The target was a peptidase C-terminal archaeal/bacterial domain-containing protein from Cyanophyceae.

Target sequence: MAAATVLLGVGALPALAQSANFDSIAIAPGFSAAAGAAQGYTGGSFSLSSLANRDSSGNLCLGFSASSTPDHLLVLEQNFGSLTLQVDSGGNDTTLAIQGPDGRILCGDDTGRNKDASIQAGGLSAGTYRVWVGSFDSGARYNYTLRAQQ

Starting minibinder, 67 residues: DKDEAEFESYKQTIRDIVKANPKARPQEIMTLLFDQTGNMAEIMMNQKLLRKLKDFSEEELDKEAQQ

The predicted pose of the binder on its target:
């Protein structure tokens, strides 16, 4: 009795029912810097305030991204006690919003007087998070690296 | 124009907020401004006004940091 197994070569497949404009970040605690980074660029007129005016902590959801399609997916393979998302655009005025698998919105803006946006979050459950990287000024095109840090 | 006149109407409030919160980030100054105005949703859709409000908040915070 011979069973032939046909292995289909499958590249990176998008998750069903979810897509993003740029590469995903998929991480568990102890991840390498490379695993926690993805590149993209800003631009567009989709207001992040359309996701929420404020997040549950009272942070304003400012800025503009390409569309309602997230720019990245952030896949947390395990729970994280804390995680910082940092935009590195060389100090351009960026903004940041994420939506958790439970629908909760978190928003960020400047890192102090550094205009690169960040979100510092705690108590993140495993799951797929949707990430929008925006610019404070509608339509501004900034290249960036999105970095996750513990 | 209307955006300039509206911006002018917020300046003194921003000055007062900055004096009370000299270590705040510019976004926190804007959050406190919106807490007082009740026009948040409309203002957040007006990018020209938002830029003016953020720039002025930064200027006032810089002045406070120099003291």
């Amino acid at each position: 009795m011979a069973a032939a197994t046909v292995l289909l070569g499958v590249g990176a497949l998008p998750a069903l029912a979810q897509s993003a404009n740029f590469d995903s970040i998929a991480i568990a605690p102890g991840f390498s810097a490379a695993a926690g980074a993805a590149q993209g660029y800003t631009g567009g007129s989709f207001s992040l305030s359309s996701l929420a005016n404020r997040d549950s902590s009272g942070n304003l959801c400012l800025g503009f991204s390409a569309s309602s399609t997230p720019d990245h997916l952030l896949v947390l393979e395990q729970n994280f006690g804390s995680l910082t998302l940092q935009v590195d655009s060389g100090g351009n005025d960026t903004t940041l919003a994420i939506q958790g698998p439970d629908g909760r919105i978190l928003c960020g803006d400047d890192t102090g007087r550094n205009k690169d946006a960040s979100i510092q979050a705690g108590g993140l459950s495993a799951g797929t998070y949707r990430v929008w990287v925006g610019s404070f000024d509608s339509g501004a095109r900034y290249n960036y690296t999105l970095r996750a840090q513990q | 124009d209307k955006d300039e006149a509206e911006f002018e109407s917020y300046k003194q409030t921003i000055r007062d907020i900055v004096k009370a919160n000299p270590k705040a980030r510019p976004q926190e100054i804007m959050t406190l401004l919106f807490d007082q105005t009740g026009n948040m949703a409309e203002i957040m859709m007006n990018q020209k006004l938002l830029r003016k409000l953020k720039d002025f908040s930064e200027e006032e915070l810089d002045k406070e940091a120099q003291q």

All structures and binding outcomes described here were predicted by computation, and none was measured in an experiment.

Round 1 introduced R51I into the starting design, and predicted affinity fell. In the binder's fourth helix, R51 had formed salt bridges with the target's D93 and D137 while resting against its F136. Arginine suits such a site because its long stem can lie along an aromatic ring while its charged tip reaches nearby acids. The isoleucine variant could not be placed reliably on the target, so its contacts were unknown. Losing the charge pairing probably outweighed any relief from removing a positive charge near the target's K115. The starting design remained the current lead.

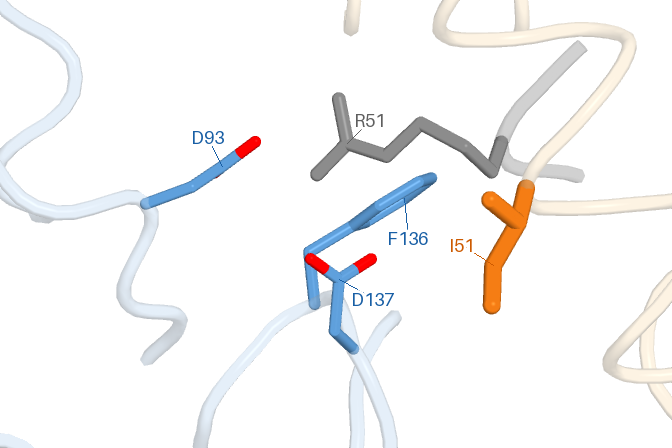
The binder's R51I mutation beside target residues D93, F136 and D137, with the old side chain in gray, the new one in orange and the target's residues in blue. In every panel, a dashed line is a polar contact in that particular model; a bond that most other predictions lack is treated as absent in the text.

Round 2 tried R51L at the same position, which was predicted to impair binding. Again the model settled on no trustworthy arrangement of the complex. Leucine is generally more comfortable in a helix than isoleucine, so isoleucine's branching near the backbone was unlikely to be the whole problem. Either residue could in principle cover the target's F136, but neither could pair with its D93 and D137. The current lead kept R51.

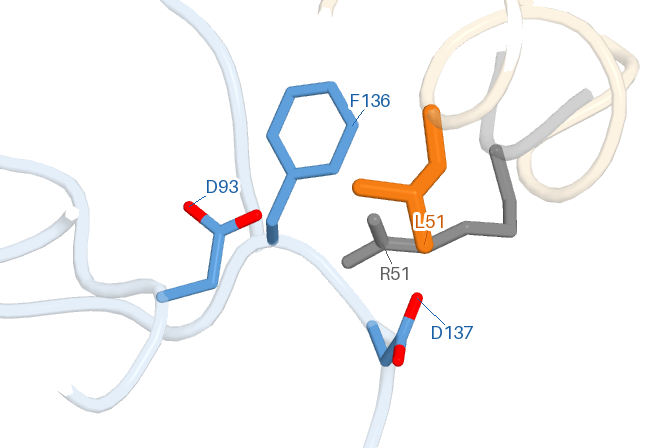
R51L on the binder, shown with the target's D93, F136 and D137.

In round 3, D62E was predicted to be neutral. The binder's D62, toward the end of the fourth helix, had made a salt bridge with the target's R113, whereas the longer glutamate found no lasting partner. Elsewhere, the binder's T31 and M45 lost touch with the target's L60 and S47, respectively, and the binder's E58 no longer sat near the like charge of the target's D110. These changes may have offset one another, or each may have mattered little. The mutation was not carried forward.

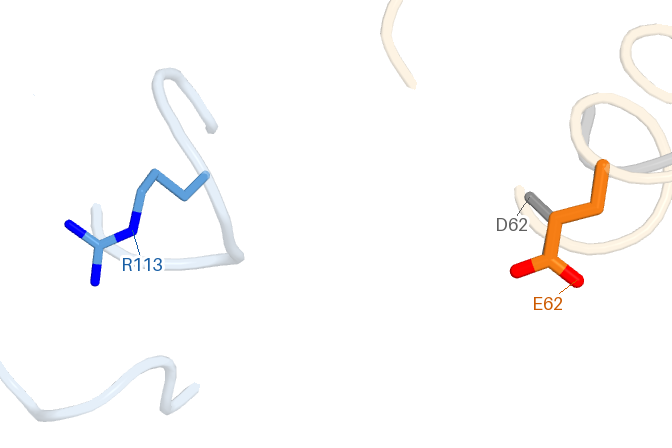
The binder's D62E mutation and the target's R113.

Round 4 made F34Y in the second helix and left predicted affinity about where it was. The binder's F34 had leaned on the target's L60. Tyrosine preserved that contact and also reached the target's R54, while the binder's M40 came away from the target's N53 and R54. The site seemed to accept either aromatic ring, with the new packing perhaps balancing what was lost nearby. The current lead retained phenylalanine.

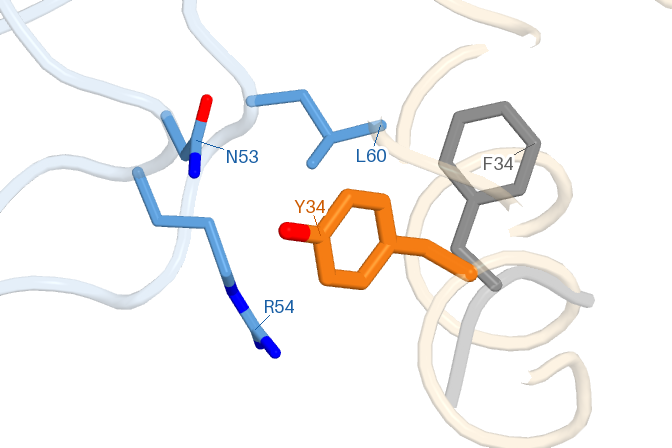
F34Y on the binder, with target residues N53, R54 and L60.

With T31W in round 5, the design was predicted to bind worse. The binder's T31, about a turn before F34 in the second helix, had also touched the target's L60. A larger hydrophobic group can be a good partner for leucine, but the tryptophan variant yielded no dependable bound structure. Crowding where the helix approached the target was a plausible cause, though there were no contacts to confirm it. The mutation was dropped.

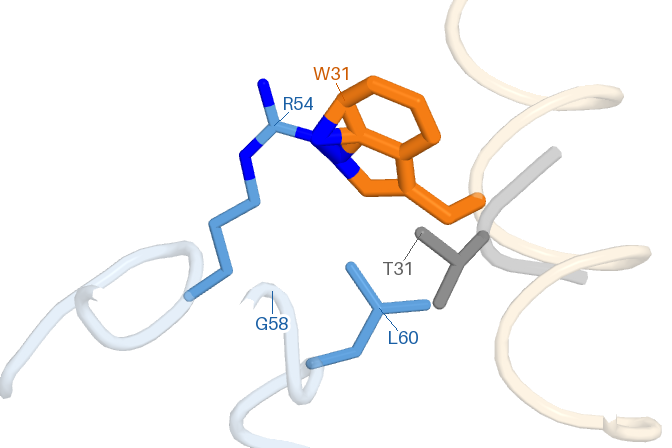
The binder's T31W mutation near the target's R54, G58 and L60.

Round 6 tested T31G, and predicted affinity rose. The threonine's contact with the target's L60 disappeared, and the binder's backbone at G31 formed a hydrogen bond with the target's R54. Glycine usually costs a helix some stability, so the gain suggested that clearance was worth more here than side-chain packing. Removing the side chain may have let the target's arginine reach the main chain, a reading that also fitted the tryptophan result. The T31G variant became the current lead.

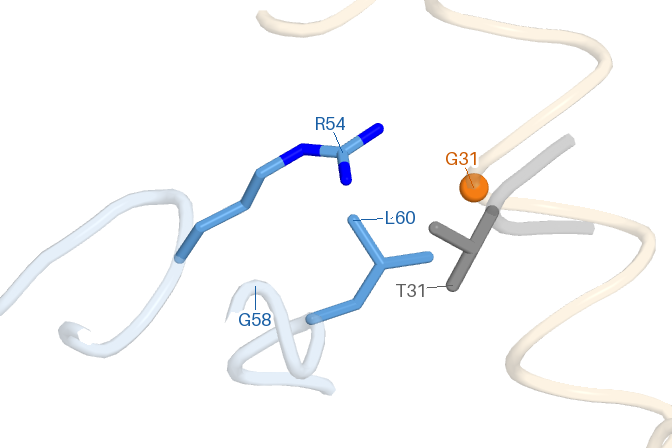
T31G on the binder, shown with target residues R54, G58 and L60.

Round 7 added Q47S, and the modelled interface improved greatly. In the binder's fourth helix, Q47 had lain against the target's F64 and S138 and hydrogen-bonded to the backbone of that serine. The new S47 did all of this with a much shorter side chain, and the binder's L50 now reached the target's F64 as well. The binder's M45 lost its contact with the target's own S47, and the binder's E58 was no longer close to the target's similarly charged D110. A compact hydrogen-bonding residue probably allowed the helix to settle more snugly against the aromatic surface. The current lead now carried T31G+Q47S.

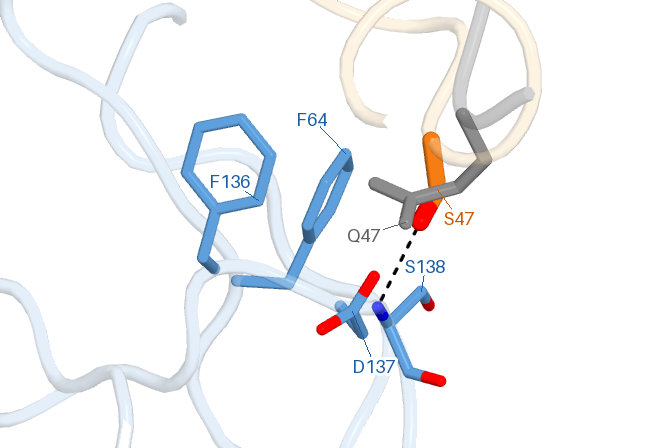
The binder's Q47S mutation among the target's F64, F136, D137 and S138.

S47K, in round 8, was predicted to be strongly deleterious. The binder's new lysine still touched the target's F64 and S138, but the hydrogen bond to the S138 backbone was gone. So was a hydrogen bond that the current lead made from its Q27 to the backbone of the target's D110. Lysine's polar group sits at the end of a long, flexible chain, so it probably brought back the bulk of glutamine without being able to satisfy the nearby backbone. The binder kept S47.

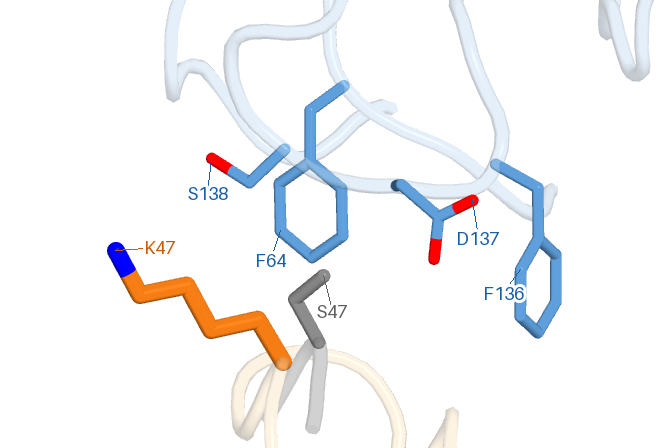
S47K on the binder, with target residues F64, F136, D137 and S138.

Round 9 brought S47T to the binder, and predicted affinity fell. Like serine, threonine met the target's F64 and S138 and hydrogen-bonded to the S138 backbone, so the contacts did not explain the decline. Its extra methyl group may have been awkward in a tight space or restricted the angle of the hydroxyl. That would agree with serine having outranked the larger glutamine and lysine too. The current lead was unchanged.

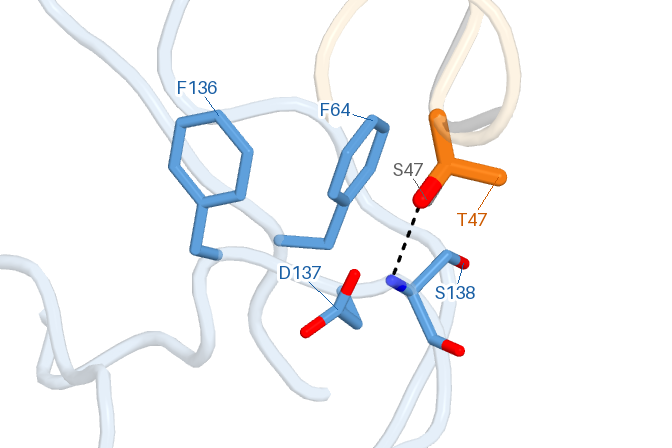
The binder's S47T mutation beside the target's F64, F136, D137 and S138.

In round 10, S57I made no appreciable difference to predicted binding. This position lay in the binder's fourth helix, but neither serine nor isoleucine engaged the target consistently. Farther away, the binder's Q27 exchanged its hydrogen bond to the backbone of the target's D110 for one to the backbone of L60, and settled against the target's N59 and L60. Q27 thus appeared to have alternative arrangements of similar value. The mutation was not kept.

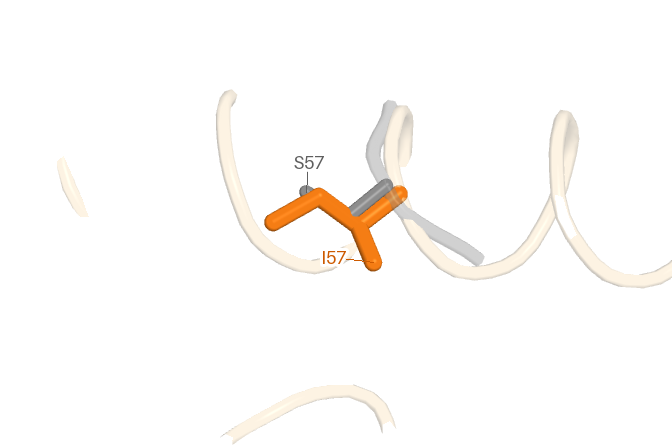
S57I on the binder, with no target residue near enough to be drawn.

Round 11 returned to D62E, now on the T31G+Q47S background, and it was again predicted to be neutral. This time the binder's glutamate preserved the salt bridge that aspartate made with the target's R113. Since the outcome was the same in round 3, where the bridge broke, this pairing probably contributed little, as is common for charge pairs at the edge of an interface. The current lead retained D62.

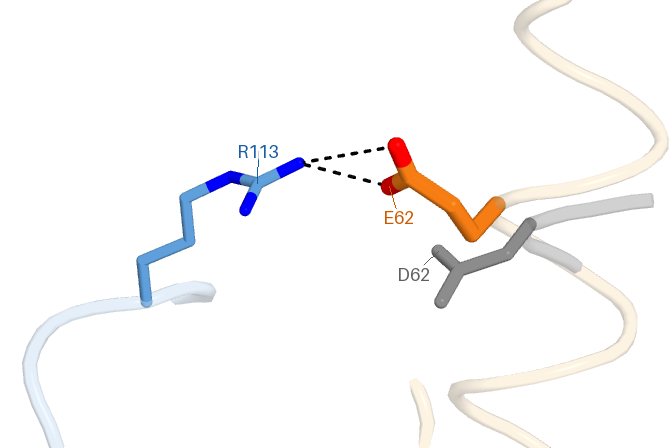
D62E on the binder, shown with target residue R113.

Round 12 introduced E58Q, and predicted affinity held steady. The binder's E58, in the fourth helix, had rested against the target's R113, while the uncharged glutamine made no persistent contact. The binder also lost the salt bridge from D62 to the target's R113 and the hydrogen bond from Q27 to the target's D110, although its M45 regained the target's S47. Tolerance of these losses further suggested that the acidic end of this helix was secondary. The mutation was set aside.

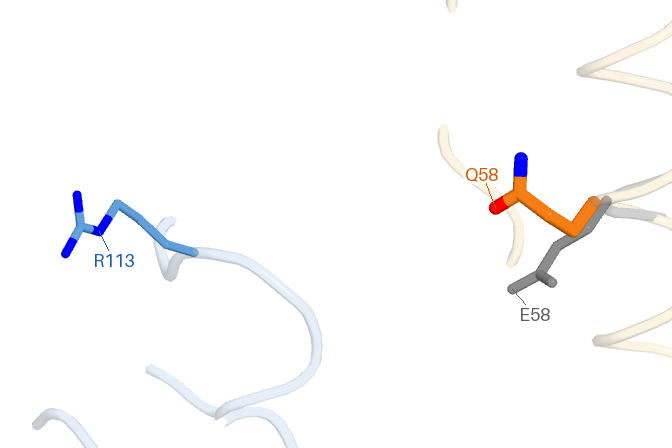
The binder's E58Q mutation next to the target's R113.

With R51E in round 13, the modelled interface deteriorated sharply. The binder gave up its salt bridges from this position to the target's D93 and D137, along with the packing against F136, and instead placed a negative charge near D137. Hydrogen bonds from the binder's S47 and Q27 to the target's backbone at S138 and D110, respectively, also vanished, while Q27 picked up a contact with the target's L60. Replacing attraction with repulsion probably unsettled the neighbouring interactions as well. R51 stayed in the current lead.

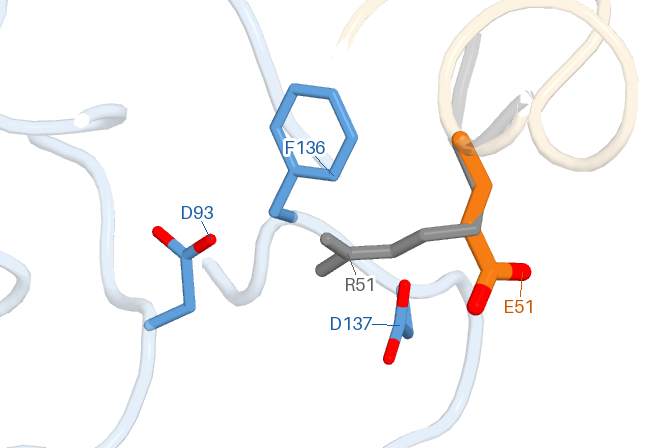
R51E on the binder, with the target's D93, F136 and D137.

Round 14 tested D35W, which was predicted to impair binding. In the binder's second helix, D35 had formed a salt bridge with the target's R54. Tryptophan can stack against arginine, but here it found no stable contact with the target, and the binder's R25 lost its hydrogen bond to the backbone of the target's D110. The acid appeared to be useful, perhaps partly because it held the target's R54 near the binder's backbone at G31. The current lead kept D35.

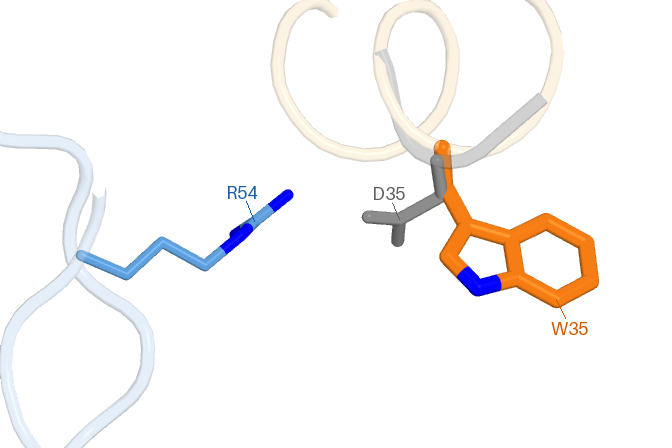
The binder's D35W mutation and target residue R54.

In round 15, the G31D variant was predicted to bind worse than the current lead. The binder's aspartate kept the backbone hydrogen bond to the target's R54, added a salt bridge to it and touched the target's L60. The binder's Q27 and M45 gained contacts with the target's L62 and S47, respectively, though Q27 lost its bond to the target's D110. These mostly favorable-looking changes did not account for the result. Together with threonine and tryptophan, aspartate suggested that a side chain here hindered a close fit, and stripping water from its charge may have added a cost. G31 was retained.

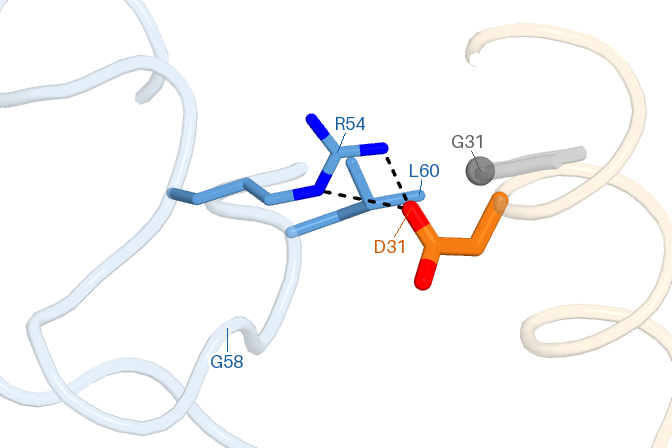
G31D on the binder, shown with the target's R54, G58 and L60.

Round 16 made R51N, and predicted affinity fell steeply. The binder's asparagine still touched the target's F136 but, being short and uncharged, could not replace the salt bridges to D93 and D137. The binder's S47 also stopped packing against the target's S138, and its Q27 lost the hydrogen bond to the target's D110. Hydrophobic, acidic and neutral polar replacements had all lowered predicted affinity, which pointed to arginine's combination of reach and positive charge as the feature that mattered. The mutation was rejected.

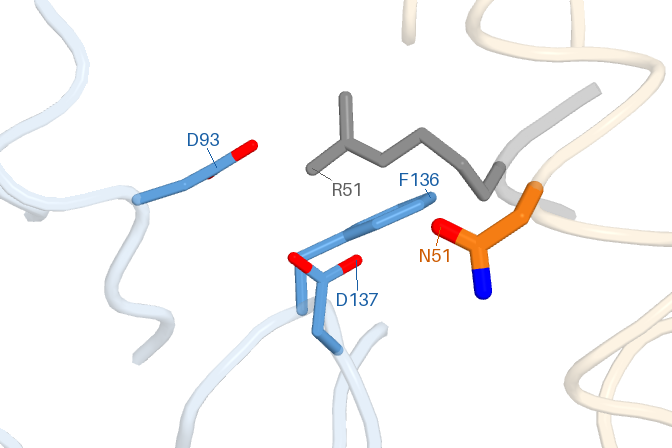
The binder's R51N mutation beside target residues D93, F136 and D137.

The best design overall was the T31G+Q47S variant from round 7. It was predicted to bind far better than the starting design, and its interface was modelled with confidence.

Final sequence: DKDEAEFESYKQTIRDIVKANPKARPQEIMGLLFDQTGNMAEIMMNSKLLRKLKDFSEEELDKEAQQ

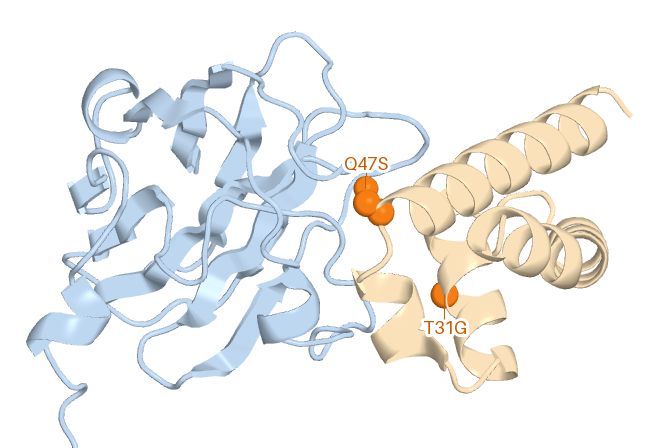
The whole final complex, with the target in pale blue, the binder in pale orange and the changes from the start, T31G and Q47S, as orange spheres.

Against this site, which consisted mostly of target loops, the predictions favored a binder anchored by its fourth helix. Binder position 51 called for arginine, pairing with the target's D93 and D137 and lying across F136. Position 47 did best with serine, small yet able to hydrogen-bond to the backbone of the target's S138 beside F64. In the second helix, the predictions favored glycine at 31 and aspartate at 35, which engaged the target's R54 through backbone and side chain, respectively. Either phenylalanine or tyrosine at 34 served to cover the target's L60.

Other binder residues supported the modelled interface but were never varied, so their preferences remained untested. The binder's M44 and L50 supplied hydrophobic contact along the target's L60, L62, F64 and F136, its K54 met the target's D93 and F136, and its R25 and Q27 bonded to the target's backbone at D110. Binder positions 57, 58 and 62 tolerated the mutations tried without any predicted gain.

The predictions disfavored removing or reversing the binder's positive charge at 51, enlarging the residue at 31 or 47, and trading the acid at 35 for a bulky aromatic. At positions 31 and 47, the smallest residue tried gave the best predicted binding, even where a larger one offered additional contacts.